# Designing a minibinder for an Imm33-like domain

The target is an Imm33-like domain-containing protein from Flavobacteriaceae.

Target sequence: MKENIESQKSICKKYNSEFKPLDGQLFVGIATDLEIEPINGLRHPAHGTMNGWYIWSGEWSDSDDFFKPICIEHLIEMQPEISKYLGLDIGFRFQIDSKGYEDVWFDEKITRLE

Starting binder: PEEMEKEIRELMVIAKKNMDNAKAEQAKFILQVLYSMVKGWPKSSEKERKQIEQMLKDQREILDKMQ

The predicted pose of the binder on its target:
Amino acid sequence: MKENIESQKSICKKYNSEFKPLDGQLFVGIATDLEIEPINGLRHPAHGTMNGWYIWSGEWSDSDDFFKPICIEHLIEMQPEISKYLGLDIGFRFQIDSKGYEDVWFDEKITRLE
Amino acid sequence: PEEMEKEIRELMVIAKKNMDNAKAEQAKFILQVLYSMVKGWPKSSEKERKQIEQMLKDQREILDKMQ
Repeated sequence: MKENIESQKSICKKYNSEFKPLDGQLFVGIATDLEIEPINGLRHPAHGTMNGWYIWSGEWSDSDDFFKPICIEHLIEMQPEISKYLGLDIGFRFQIDSKGYEDVWFDEKITRLE
Repeated sequence: PEEMEKEIRELMVIAKKNMDNAKAEQAKFILQVLYSMVKGWPKSSEKERKQIEQMLKDQREILDKMQ
């Protein structure tokens, strides 16, 4: 938990993001199994029970039930390598794999609706 | 729950038509989670059911403004 915060701040600094820690009581949207690569994430504004993060592996799908809610602790247990990106500000996206690939970028489309 | 699933699919159609709007894109992602939550409705607590209903109402209000 404490180690996650420092690594999150480090990633935010690396990619020029404000550090926006998550509300631990809200859920992430996860596509099933995260068993293939790359692992993708994006952060929307929080809404309802959702903290705004959506995580999937491989290709994103339009299927009705593509995402399901998962708590932050369970997500980190499944894929510890994701945790350092979860402090990135609303609007940020990432794509990673197990071979060192890391792409982090800001998608202004996500935040345009203020 | 079957009525909620139908409404979610109808709202997804609206969101897909407006994906150049960030609110519609955000609504689409919420709807994709809500569909999974509604599938678990029989096992959901009263609190969880009210949360699902409120979230669905919120997306309905957002997306109705785009028609």

All structures and binding effects described here are computed predictions, not measurements.

## Design 1

Q: The starting binder is the first baseline. What does A22S, in its second helix, do?

A: Predicted affinity decreases sharply. Binder Ala22 grazes target Lys109 and Ile110, whereas the serine version cannot be placed reliably. A hydroxyl may be unwelcome here.

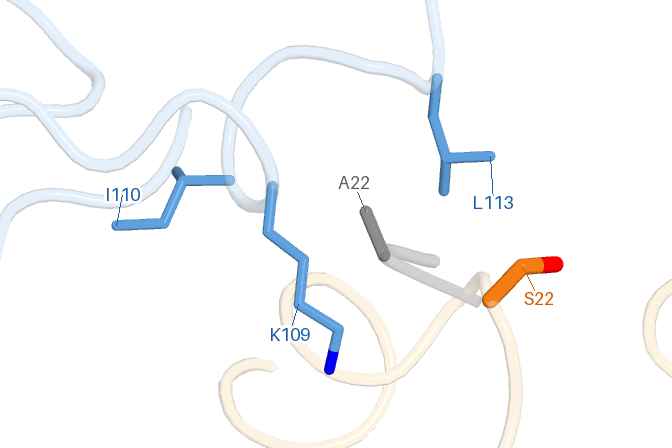
A22S overlaid on the baseline pose, with the old side chain gray, the new one orange, and target Lys109, Ile110 and Leu113 blue. Throughout, dashed lines are the polar contacts of just the one model drawn; the text follows the consensus of the predictions, so the two can differ.

## Design 2

Q: How does E25D, a shorter acid in helix 2, fare?

A: It comes out far behind in the prediction. Binder Glu25 forms a salt bridge with target Lys109. Aspartate may fall short of that partner, but there is no dependable pose to confirm this.

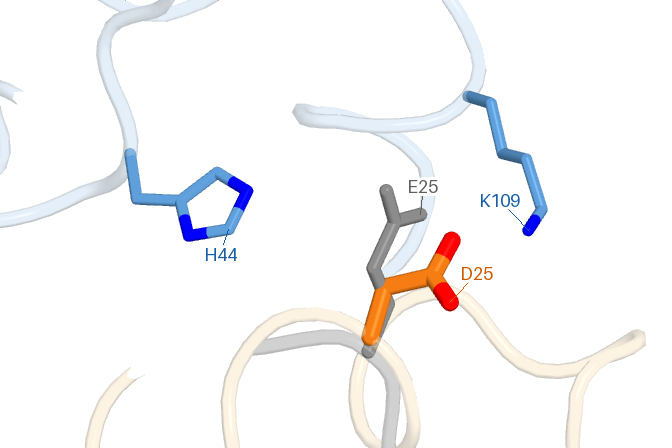
E25D overlaid on the baseline pose, beside target His44 and Lys109.

## Design 3

Q: What about an aromatic ring there, with E25F?

A: Predicted affinity increases, and E25F enters the baseline. Phe25 gives up the salt bridge to lie against target His44, Lys109 and Ile110, suggesting that covering this surface is worth more than pairing charges. Elsewhere, binder Lys16 gains a salt bridge to target Asp62, and binder Gln26 moves its hydrogen bond along the target backbone from Ile110 to Pro45.

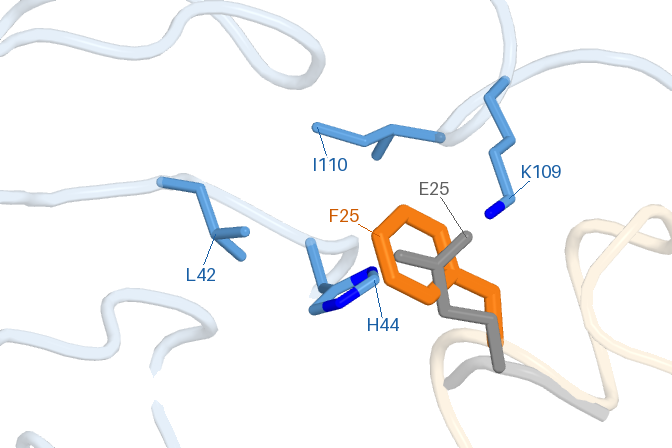
E25F among target Leu42, His44, Lys109 and Ile110.

## Design 4

Q: What happens when F25G removes that side chain?

A: This is expected to be a weaker binder, so Phe25 stays. Glycine only brushes target His44 and loses Lys109 and Ile110, while binder Phe29 parts from target Trp60. Position 25 seems to need reach and bulk.

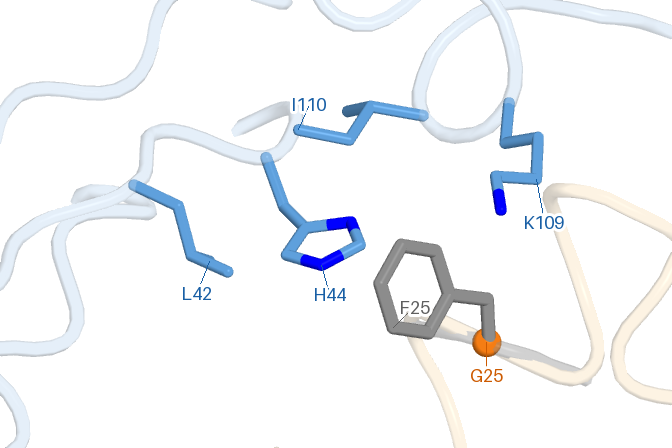
F25G with target Leu42, His44, Lys109 and Ile110.

## Design 5

Q: Does P42E, at the far end of helix 2, matter?

A: Predicted affinity is about the same, and the baseline keeps Pro42. Neither residue makes lasting contact with the target, which probably explains the tie.

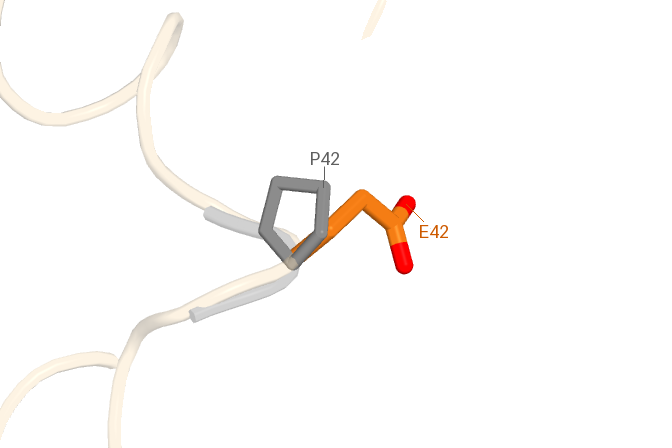
P42E, with no target residue near enough to draw.

## Design 6

Q: How does F29M, midway along helix 2, compare?

A: It comes out level in the prediction and is not kept. Like binder Phe29, methionine nestles among target Leu42, His44, Tyr54, Trp60 and Phe67. A flexible hydrophobic chain can apparently stand in for the ring, even though a few contacts elsewhere lapse.

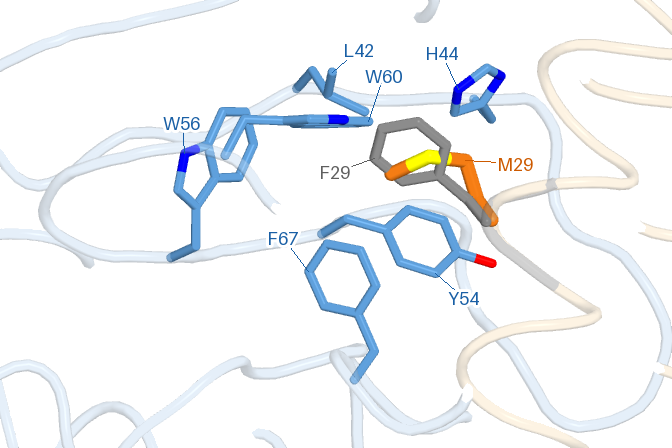
F29M amid target Leu42, His44, Tyr54, Trp56, Trp60 and Phe67.

## Design 7

Q: What follows from Q26V, also in helix 2?

A: The change is expected to hurt badly. Valine still meets target His44 but cannot make glutamine's hydrogen bond to the Pro45 backbone. Binder Phe25 also loses target His44, and binder Ala22 loses target Thr111, so the short, branched residue may unsettle the whole patch.

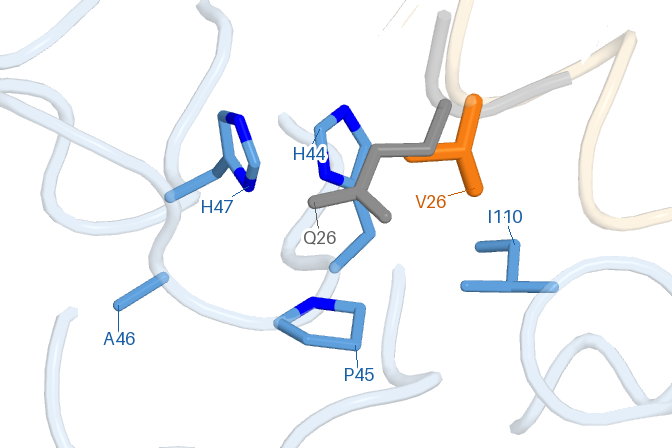
Q26V near target His44, Pro45, Ala46, His47 and Ile110.

## Design 8

Q: What does M19Y do in the loop before helix 2?

A: Predicted affinity hardly moves, and the binder retains Met19. Methionine skims target Trp60 and Lys109, while tyrosine rests more fully on Trp60. That added aromatic contact brings no evident benefit.

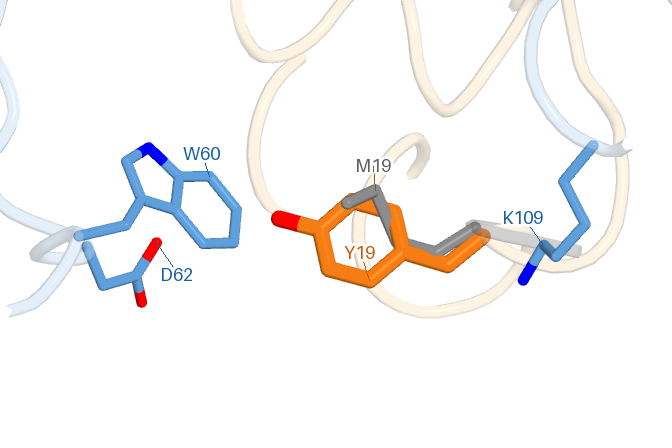
M19Y beside target Trp60, Asp62 and Lys109.

## Design 9

Q: How does F29I, a branched hydrophobic replacement, perform?

A: It comes out behind in the prediction. Isoleucine keeps target His44, Tyr54, Trp60 and Phe67 but misses Leu42, which phenylalanine and methionine both reach. Binder Phe25 also slips off target Lys109. Length and shape appear to matter in this pocket as well as hydrophobicity.

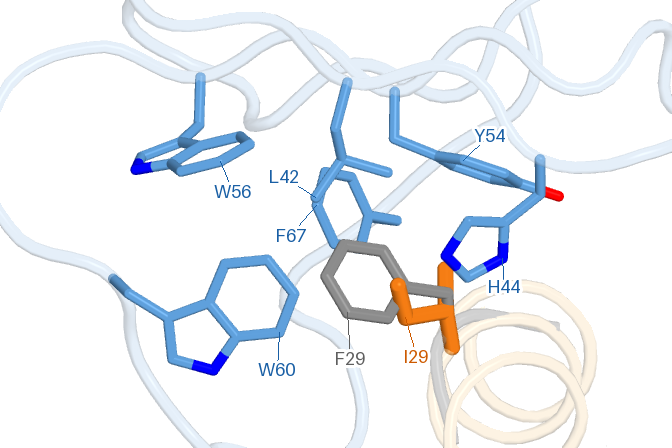
F29I amid target Leu42, His44, Tyr54, Trp56, Trp60 and Phe67.

## Design 10

Q: What if Y35R adds a positive charge to helix 2?

A: Predicted affinity decreases. Both residues lie against target Asp64 and Asp65, and arginine adds a salt bridge to Asp64. However, binder Arg9 and Met12 lose that same aspartate, and binder Gln32 no longer leans on target Trp60. The new pairing may displace more than it supplies.

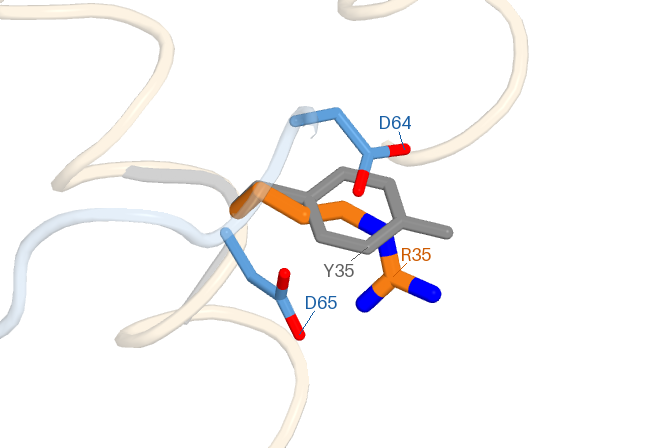
Y35R next to target Asp64 and Asp65.

## Design 11

Q: In helix 3, what is the effect of M55W?

A: A much weaker binder is expected. Binder Met55 fits against the target loop at Gly48 and Thr49. Tryptophan meets His47 and Met50 of that loop instead, and binder Gln51 loses Thr49 too. The rigid indole is probably too large for methionine's place.

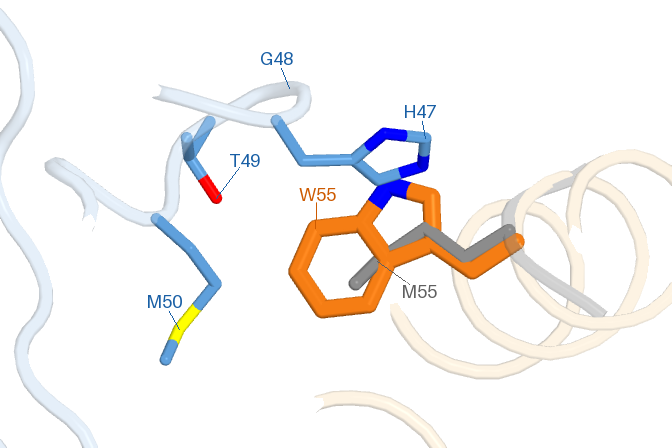
M55W alongside target His47, Gly48, Thr49 and Met50.

## Design 12

Q: What if K28M takes a positive charge off helix 2?

A: The change is expected to help, and it joins E25F in the baseline. Like lysine, Met28 lies against target Trp60 and Asp62, though without the hydrogen bond to the Asp62 backbone. Binder Gln32 gains target Phe66, while binder Ser36 and Lys39 lose polar links to target Asp65. An uncharged, hydrophobic neighbour may suit the tryptophan well enough to outweigh those losses.

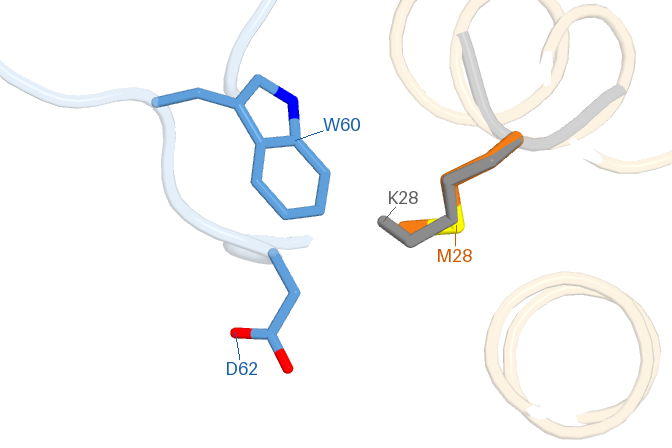
K28M against target Trp60 and Asp62.

## Design 13

Q: How does Q26E, swapping an amide for an acid, turn out?

A: The prediction is essentially unchanged, so Gln26 remains. Glutamate touches target His44 and Pro45 without the backbone hydrogen bond. Since valine also lacks that bond, its large penalty more likely comes from its shape.

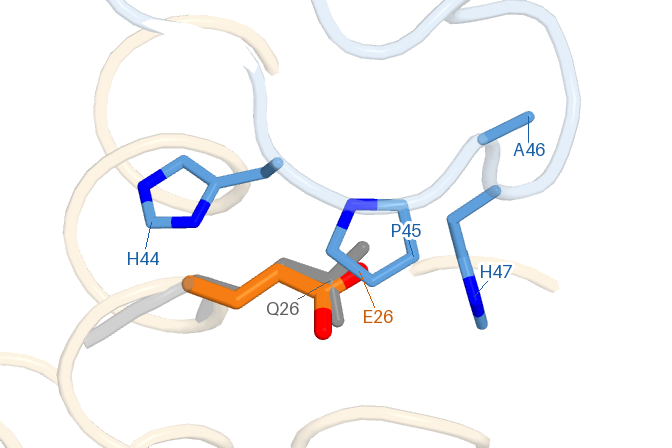
Q26E near target His44, Pro45, Ala46 and His47.

## Design 14

Q: What does the extra hydroxyl of F29Y bring?

A: Predicted affinity holds steady, and Phe29 stays. Tyrosine keeps target Leu42, His44, Tyr54, Trp60 and Phe67 but misses Trp56, which phenylalanine touches in this baseline. Binder Lys39 regains its salt bridge to target Asp65. As with methionine, a tolerated replacement is one that reaches Leu42.

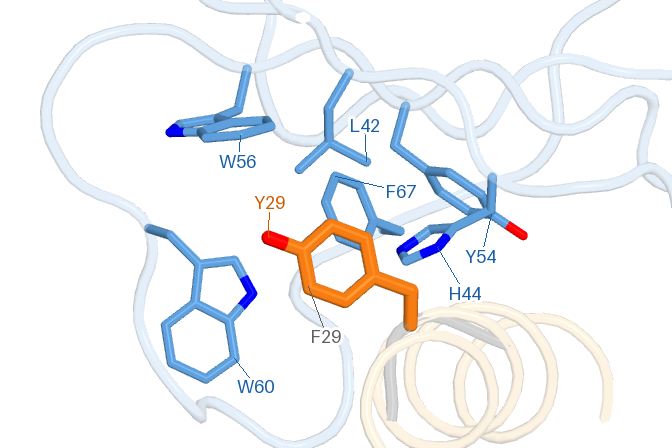
F29Y amid target Leu42, His44, Tyr54, Trp56, Trp60 and Phe67.

## Design 15

Q: How does a larger nonpolar residue, through A22V, compare?

A: It comes out behind in the prediction. Binder Ala22 now tucks against target Ile110, Thr111 and Arg112, with a hydrogen bond between its backbone and that of Arg112. Valine loses this bond and contacts target Lys109, Ile110 and Leu113. Together with the serine result, this suggests a snug site that prefers a plain methyl group.

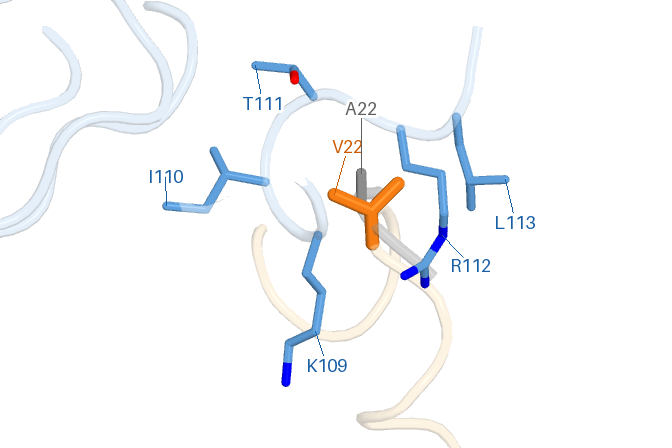
A22V beside target Lys109, Ile110, Thr111, Arg112 and Leu113.

## Design 16

Q: What happens when V33S puts a small polar residue in helix 2?

A: Binding is expected to be similar, and the baseline keeps Val33. Valine touches target Met50, Tyr54, Phe67 and Pro69, and serine retains only Met50. Binder Met37 also picks up Met50, but the contacts do not really explain the tolerance.

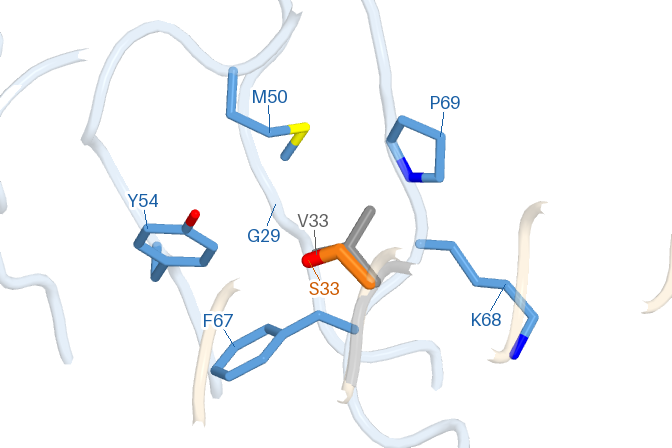
V33S with target Met50, Tyr54, Phe67 and Pro69.

## Design 17

Q: What does Q59R, in helix 3, do?

A: It is expected to hurt. Binder Gln59 hydrogen-bonds to target His47, whereas arginine merely rests against it. The backbone bond between binder Ala22 and target Arg112 also disappears. The neutral amide seems the better partner for this histidine.

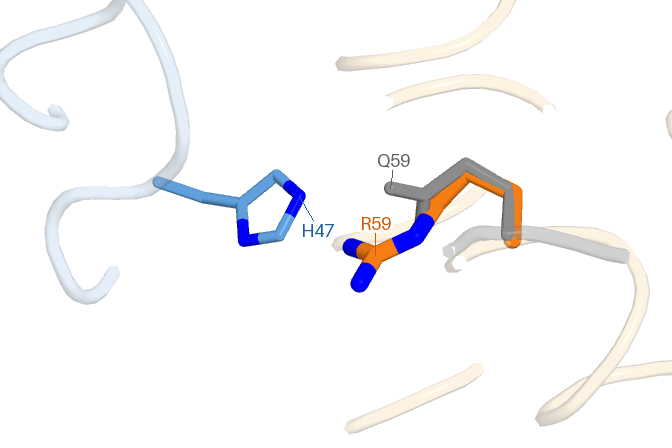
Q59R next to target His47.

## Design 18

Q: In helix 1, how does R9H fare?

A: It ties with the baseline in the prediction and is not carried forward. Binder Arg9 leans on target Asp64, while histidine hydrogen-bonds to it, apparently an even trade.

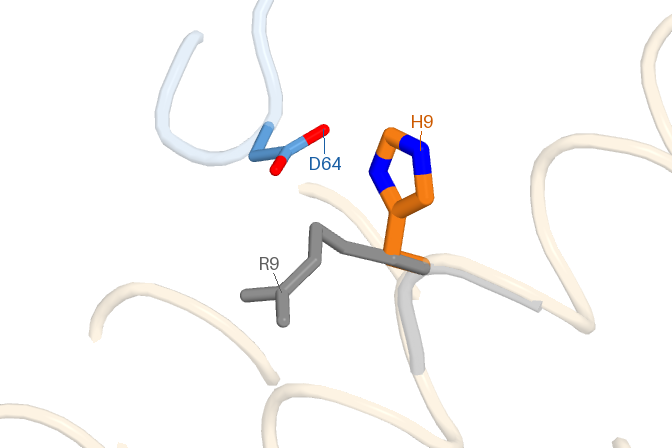
R9H next to target Asp64.

## What this target wants from a binder

The best overall is design 12, which carries E25F and K28M and comes out far ahead of the start in the prediction, with a confidently modelled interface.

Final binder: PEEMEKEIRELMVIAKKNMDNAKAFQAMFILQVLYSMVKGWPKSSEKERKQIEQMLKDQREILDKMQ

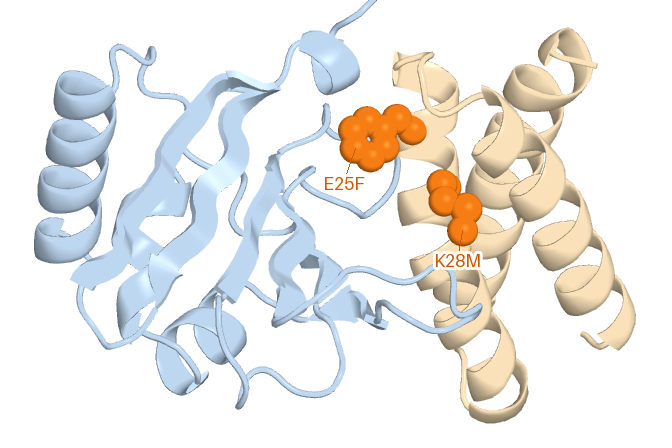
The whole final complex, with the target pale blue, the binder pale orange, and the E25F and K28M side chains as orange spheres.

The predictions favor an interface carried by the binder's second helix, with hydrophobic side chains covering the target's aromatic residues. Binder position 25 does best with phenylalanine across target His44, Lys109 and Ile110, and position 28 with methionine beside target Trp60. Position 29 needs to reach target Leu42, as phenylalanine, methionine and tyrosine all do.

Around this core, the predictions favor a binder with alanine at 22, glutamine or glutamate at 26 and tyrosine at 35. In helix 3, Met55 and Gln59 suit the target loop from His47 to Thr49. Binder positions 9, 19, 33 and 42 each tolerate the one replacement tried.

For predicted affinity, the binder should avoid serine or valine at 22, short residues at 25, beta-branched residues at 26 and 29, tryptophan at 55, and arginine at 35 or 59.